# Fitting a nanobody to an acidic, aromatic face of a SUKH-1 protein

A surface that mixes carboxylates with exposed aromatic rings poses two chemical problems at once. Its nonpolar groups can be shielded from water, but covering them risks stripping water from the charges beside them. The site considered here, on an SMI1/KNR4 family (SUKH-1) protein from Eubacteriales, is such a surface, with aspartates and glutamates lying among tyrosines, a tryptophan and several aliphatic side chains.

The target sequence is: MWAKFDFNDPYEGEIIESINNIPIPVEYIDFMKKHNGGEGDTGKSWLLLYPFEELVEINEDYQEYLKDGFIIGSNGGGELFGINGDGKYFIVPDIVEEEYLTVIGNSIENLPEDINRYWSNQ

The starting binder is a nanobody (VHH) of 120 residues: EVQLAESGGGLVEPGGSLRLSCAASGRLFSNYIAGWGRQAPGKQRELVATITGGRDTEYVDSVKGRFTISRDNAKNTVYLQMNSLKPEDTAVYYCNAYRRGPNGERKDSWGQGTQVTVSS

All structures and binding effects described here are computed, and none has been measured in a laboratory. Residues are numbered sequentially along each chain, without an antibody numbering scheme. Each trial mutates the best design so far, called the reference, and is compared with it.

## The CDR1 and CDR3 contacts and their surroundings

In the starting model, the binder's CDR1 loop lies against target L48, Y50, P51, E54 and I58, while CDR3 reaches target D61, Y62, Y65 and V96. Framework residue N73 forms a hydrogen bond with target E39.

Trial 1 combines N31→I, G54→D and N103→R. Binder N31, in CDR1, rests on target L48 and Y50 and hydrogen bonds to Y50 and S74. G54, in CDR2, grazes target W46, and N103, in CDR3, lies against target Y65. Together the mutations yield a binder predicted to be looser than the reference. It cannot be placed reliably on the target, so the cause is uncertain, although isoleucine cannot form the side-chain hydrogen bonds of asparagine, and aspartate brings negative charge to an acidic site.

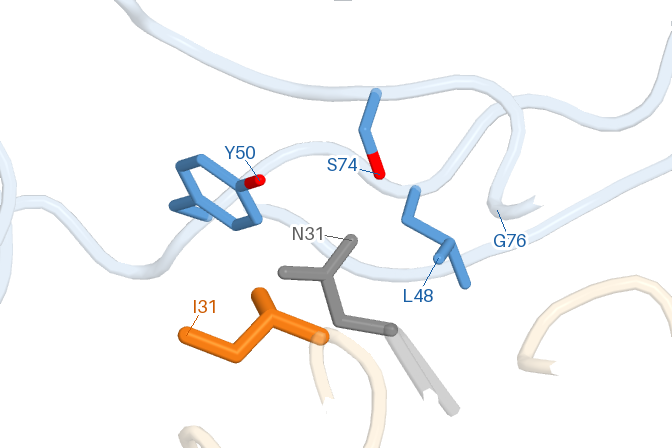
Binder N31→I beside target L48, Y50, S74 and G76, with the old side chain in gray, the new one in orange and target residues in blue. Here and below, any dashes link polar atoms that lie close in one sampled model; the text counts only contacts that most of the models share.

Trial 2 takes N103→R alone, replacing the amide that lies against target Y65. The mutation is a predicted loss for binding. No dependable pose emerges, but the result suggests that the acidity of the site does not make a positive charge useful everywhere.

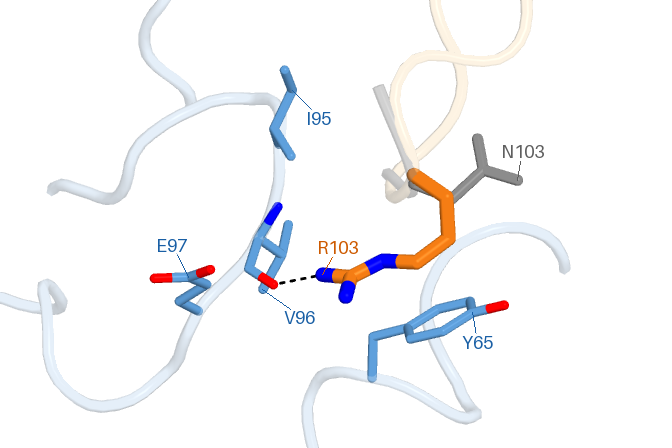
Binder N103→R with target Y65, I95, V96 and E97.

Trial 3 makes S30→T in CDR1, where the serine only brushes target E39 and L48. The model suggests that this leaves affinity lower than before. Threonine keeps the hydroxyl and adds a branching methyl group, but with the variant's placement uncertain, no contact explains the loss.

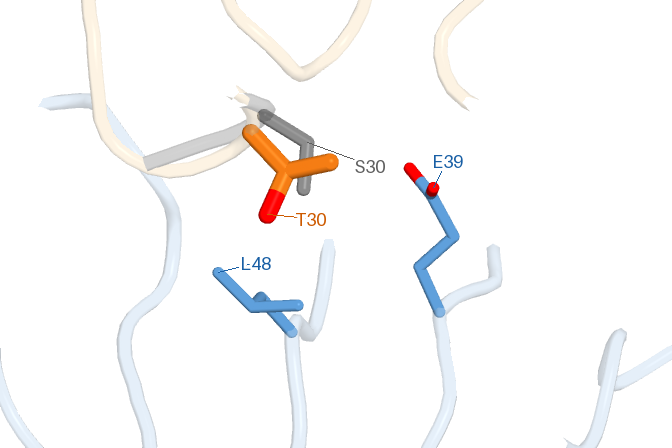
Binder S30→T near target E39 and L48, with the variant laid onto the earlier design's pose.

Trial 4 introduces N103→W at the asparagine adjoining target Y65. The prediction flags a large loss of affinity. An indole could in principle stack on tyrosine, yet no reliable complex is obtained. Since arginine also does poorly, the position may have little tolerance for large side chains.

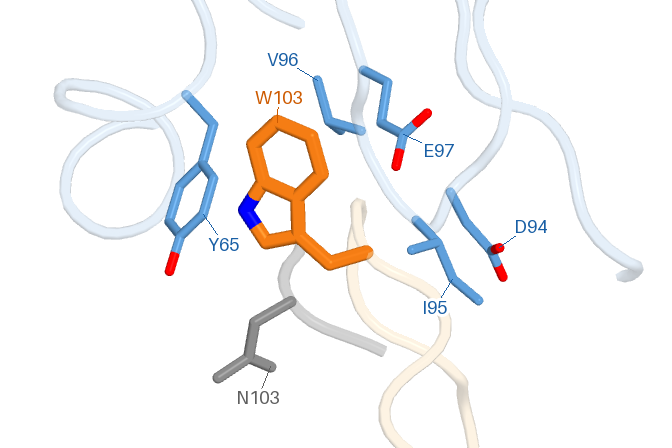
Binder N103→W among target Y65, D94, I95, V96 and E97, with the variant laid onto the earlier design's pose.

Trial 5 joins S30→L, N31→D and G101→S. Binder S30 skims target E39 and L48, N31 hydrogen bonds to target Y50 and S74, and G101, in CDR3, lightly touches target D94 and I95. The variant is expected to be a poorer binder than the reference. Its position on the target is unresolved. A carboxylate at 31 may be costly to bury, but its effect cannot be separated from those of the other mutations.

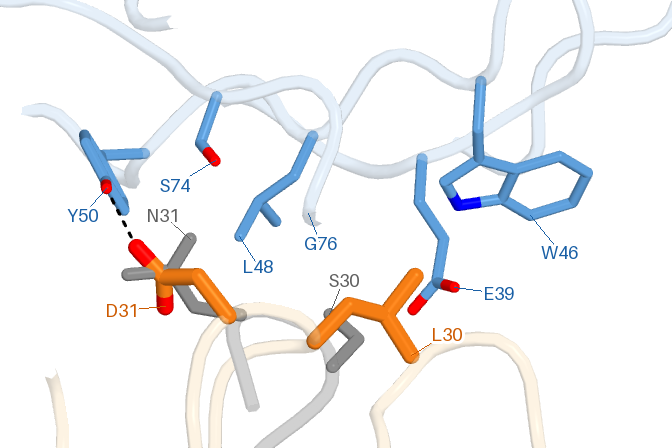
Binder N31→D and S30→L with target E39, W46, L48, Y50 and S74.

Trial 6 comprises L28→Y, N31→Y and G104→I. Binder L28 sits against target Y50, P51 and I58, N31 against target L48 and Y50, and G104 just reaches target I95. Computed binding is far weaker than that of the reference. There is no trustworthy geometry to inspect, though all three mutations add bulk, and crowding is a plausible cause.

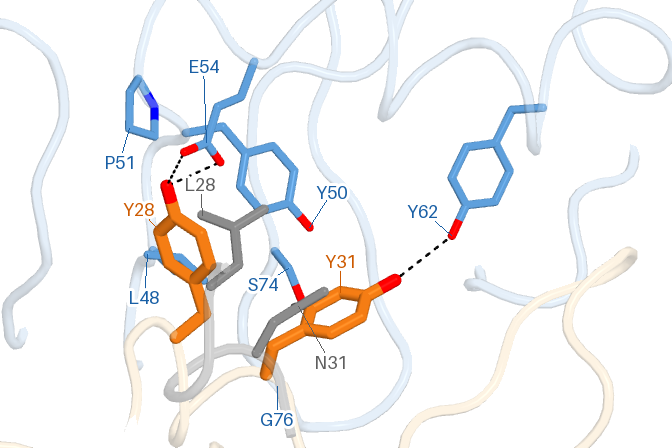
Binder N31→Y and L28→Y with target L48, Y50, P51, E54 and Y62.

## CDR2 near target G76, and the loops on either side

Trial 7 pairs R27→H with G53→I. Binder R27, in CDR1, forms a salt bridge with target E54, and G53, in CDR2, makes glancing contact with target W46 and G76. The pair yields a looser binder in the model, with no well-defined pose. Histidine, shorter and mostly neutral, would probably give up the salt bridge, and isoleucine could restrict the CDR2 backbone. Either might be responsible.

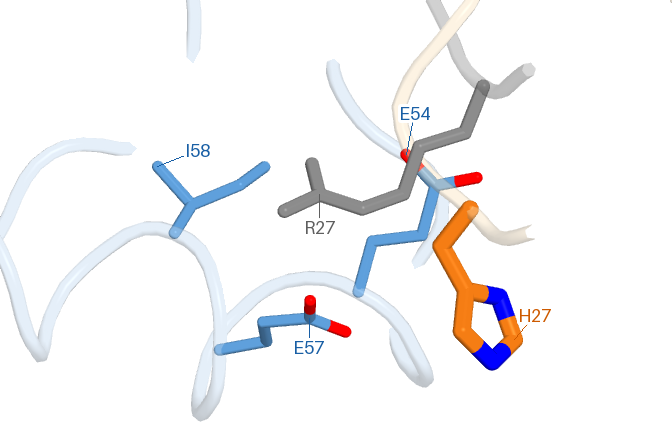
Binder R27→H beside target E54, E57 and I58.

Trial 8 makes T52→I in CDR2, where the threonine scarcely reaches target G76. This is a large predicted gain for binding, and the variant becomes the reference. I52 now packs against G76, and the whole binder shifts. In CDR1, F29 comes to rest on target E54 and E57, and S30 on target Y50, while R27 gives up its packing against target E54, and L28 leaves target Y50 and I58.

Because glycine has no side chain, target G76 offers backbone that a nonpolar group can approach closely, which may be why isoleucine suits it. The gain belongs to this one mutation, though some of it may arise through the rearranged CDR1 contacts.

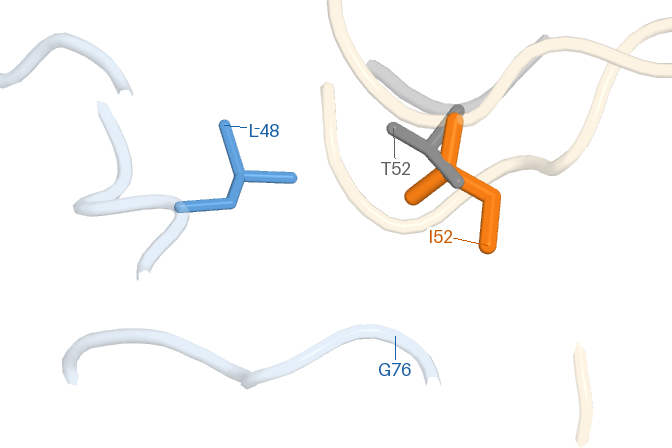
Binder T52→I with target L48 and G76, with the old binder laid onto the new pose.

Trial 9 makes P102→L in CDR3. The proline nestles among target D61, Y62, Y65 and V96, and its backbone hydrogen bonds to that of V96. The model suggests that affinity ends up far lower than before, and it gives no reliable placement. Leucine is also nonpolar, so the proline probably contributes through its compact shape or the restraint that its ring imposes on the loop.

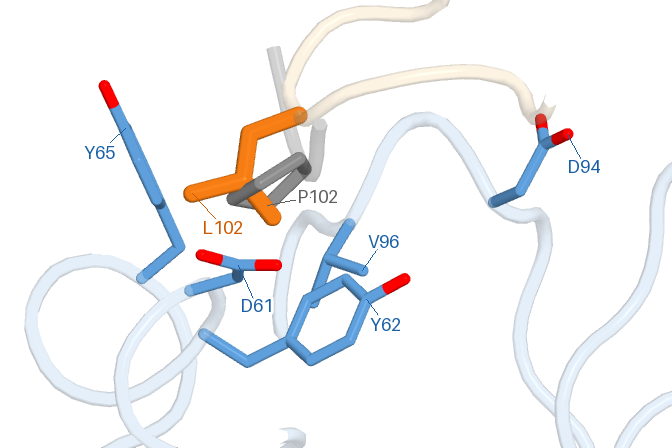
Binder P102→L among target D61, Y62, Y65, D94 and V96.

## The strands at target E39 and W46, and the helix at E57

Trial 10 combines G54→N and D56→R in CDR2. In the reference, binder G54 makes a backbone hydrogen bond to target E39, and D56 lies against target W46. The variant is expected to bind better, and both mutations are carried forward. N54 keeps the hydrogen bond and R56 still meets W46, so the contacts alone do not explain the gain. Replacing a negative charge with a positive one near an acidic surface is one possible reason.

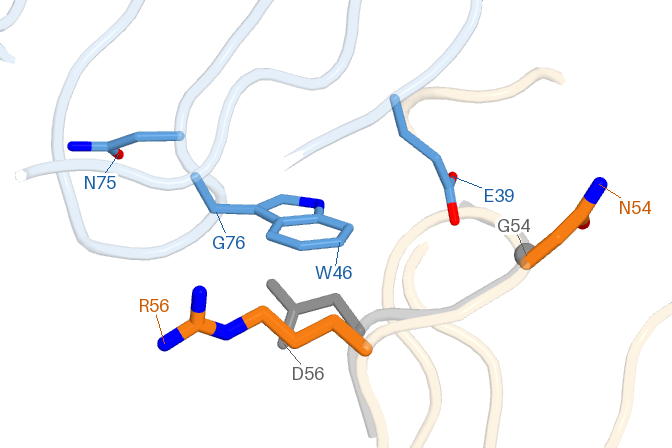
Binder D56→R and G54→N with target E39, W46, N75 and G76.

Trial 11 makes F29→R, R55→K and R56→L. Binder F29 rests on target E54 and E57, and R56 on target W46. R55 lies along target D6, E39 and W46, with a backbone hydrogen bond to E39. Modelled binding is stronger than that of the reference, and all three mutations are retained.

R29 forms a salt bridge with target E57, K55 keeps the former contacts and adds a salt bridge to target D6, and L56 packs against W46. Better charge pairing and a nonpolar partner for the indole are reasonable explanations, but no mutation is isolated. Position 56 evidently does not require a positive charge.

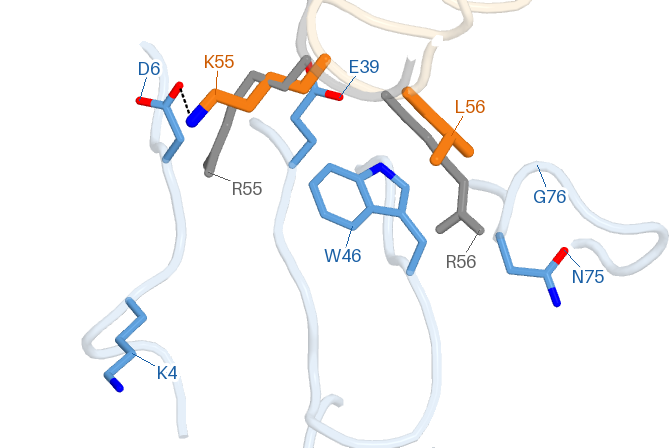
Binder R55→K and R56→L with target K4, D6, E39 and W46.

Trial 12 applies R29→F, N31→A and N54→G. Binder R29 pairs with target E57, N31 now lies against target Y50 and I58, and N54 hydrogen bonds through its backbone to target E39. The set yields a binder predicted to be looser, so the reference stands. F29 touches E54 and E57 without a salt bridge, A31 and G54 keep their predecessors' contacts, and binder S30 no longer packs against Y50. The lost ion pair and lost packing may both contribute.

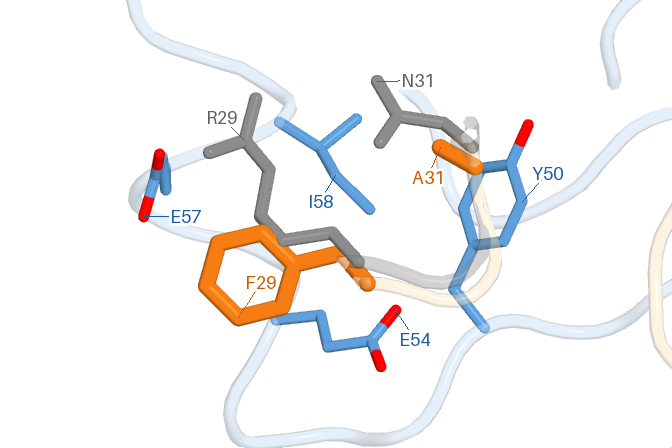
Binder N31→A and R29→F with target Y50, E54, E57 and I58.

Trial 13 pairs S30→R with I52→F. Binder S30 touches target Y50 and hydrogen bonds to target E54 through both backbone and side chain, while I52 covers target G76. The prediction indicates little change in affinity, and neither mutation is kept.

R30 spreads over target L48, Y50 and P51, retains the backbone bond and forms a salt bridge with E54. F52 reaches target W46, L48, S74, N75 and G76. The cost of desolvating and ordering these larger side chains may offset their wider contact, or one mutation may cancel the other.

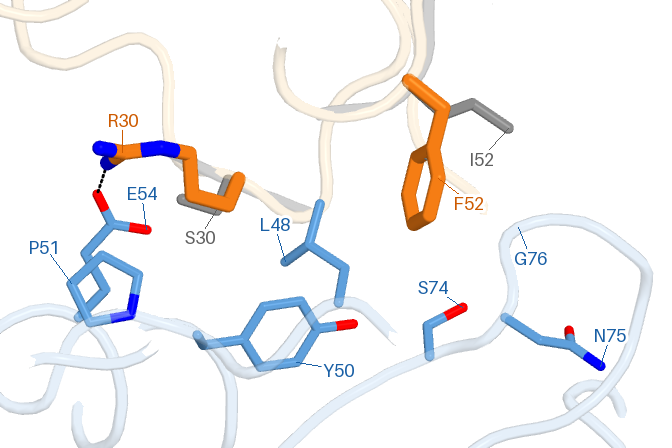
Binder S30→R and I52→F with target L48, Y50, P51, E54, S74, N75 and G76.

## The target loops at G76 and D94

Trial 14 combines L56→M and G101→R. Binder L56 lies against target W46, and G101 only grazes target D94. The pair is a computed gain for binding and enters the reference. M56 now spans W46 and G76. R101 still makes only marginal contact with D94, but its neighbour, binder R100, gains a salt bridge to that residue. The flexible methionine may fit its patch better, and replacing glycine may help orient R100, although the two effects cannot be separated.

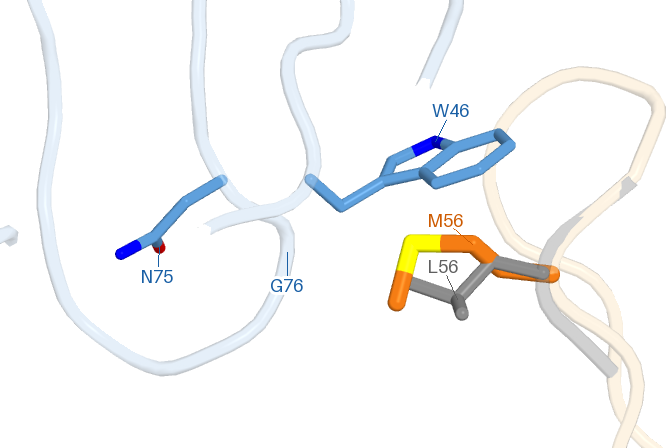
Binder L56→M with target W46, N75 and G76.

Trial 15 makes I52→V, R100→K and P102→I. Binder I52 covers target G76, R100 pairs with target D94, and P102 sits among target D61, Y62, Y65 and V96. The model suggests lower affinity than before. V52 still meets G76 and K100 preserves the salt bridge, whereas I102 holds only Y62 and Y65 and loses the backbone bond to V96. The visible loss is thus at 102, in keeping with trial 9, though the other mutations may contribute.

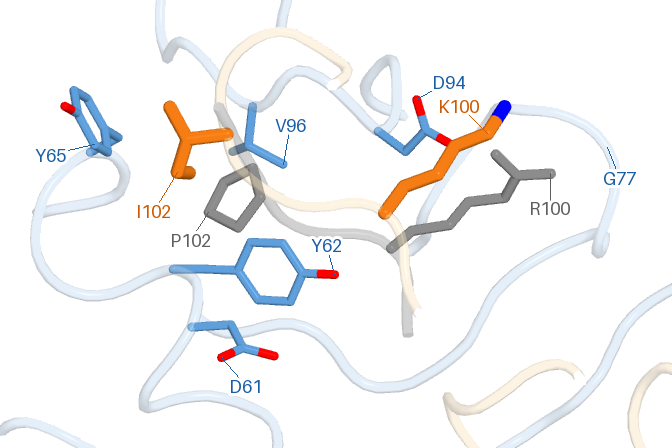
Binder P102→I and R100→K with target D61, Y62, Y65, D94 and V96.

Trial 16 pairs R100→Y with P102→M, replacing the arginine bridged to target D94 and the proline beside target D61, Y62, Y65 and V96. The prediction flags a large drop in affinity. Y100 only skims target Y62, D94 and I95, and the salt bridge is gone. M102 loses D61 but keeps the other contacts, including the backbone bond to V96. Binder R29 gains a salt bridge to D61 and binder R99 packs against it, evidently without compensating. The missing ion pair at D94 and the loss of proline's rigidity are both plausible causes.

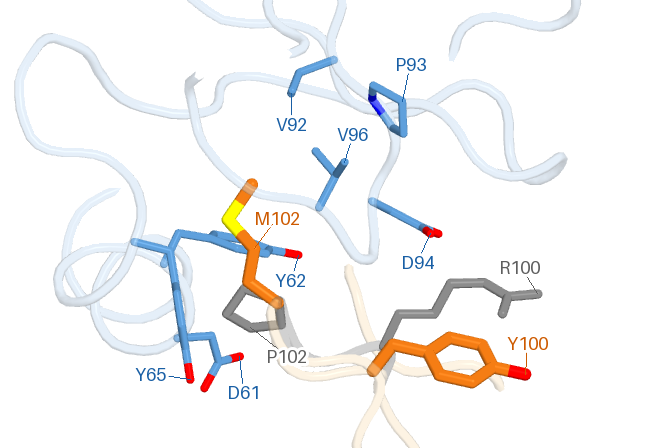
Binder P102→M and R100→Y with target D61, Y62, Y65, D94 and V96.

## The interface as a whole

The best design is that of trial 14, which is predicted to bind far better than the starting nanobody. It differs from the start by F29→R, T52→I, G54→N, R55→K, D56→M and G101→R.

Its sequence is: EVQLAESGGGLVEPGGSLRLSCAASGRLRSNYIAGWGRQAPGKQRELVATIIGNKMTEYVDSVKGRFTISRDNAKNTVYLQMNSLKPEDTAVYYCNAYRRRPNGERKDSWGQGTQVTVSS

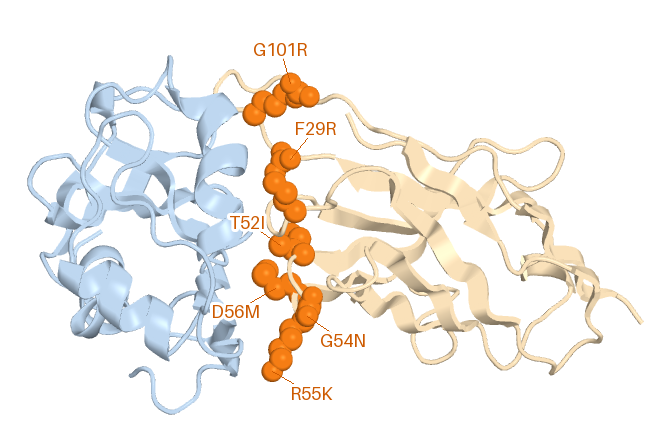
The final complex, with the target in pale blue, the binder in pale orange and the side chains that differ from the start as orange spheres.

The predictions favor nonpolar CDR2 side chains over target G76 and W46. Isoleucine at binder position 52 has the clearest support, since its benefit appears in isolation, while leucine and methionine at 56 each belong to an improved combination. Around this patch, the favored design sets basic side chains opposite particular carboxylates: binder R29 at target E57, K55 at D6, R99 at D61 and R100 at D94. R99 is never varied, so its role rests on the modelled structure alone.

The predictions also favor proline at binder position 102, against target Y62, Y65 and V96, and small polar residues at 30, 31 and 103, beside target Y50 and Y65. The backbone at binder positions 54 and 55 supplies hydrogen bonds to target E39. On the same computed evidence, a designer should avoid replacing P102 or placing a large side chain at 103 and, more tentatively, avoid adding acidic residues at the interface, removing salt bridges or enlarging side chains merely to touch more of the target.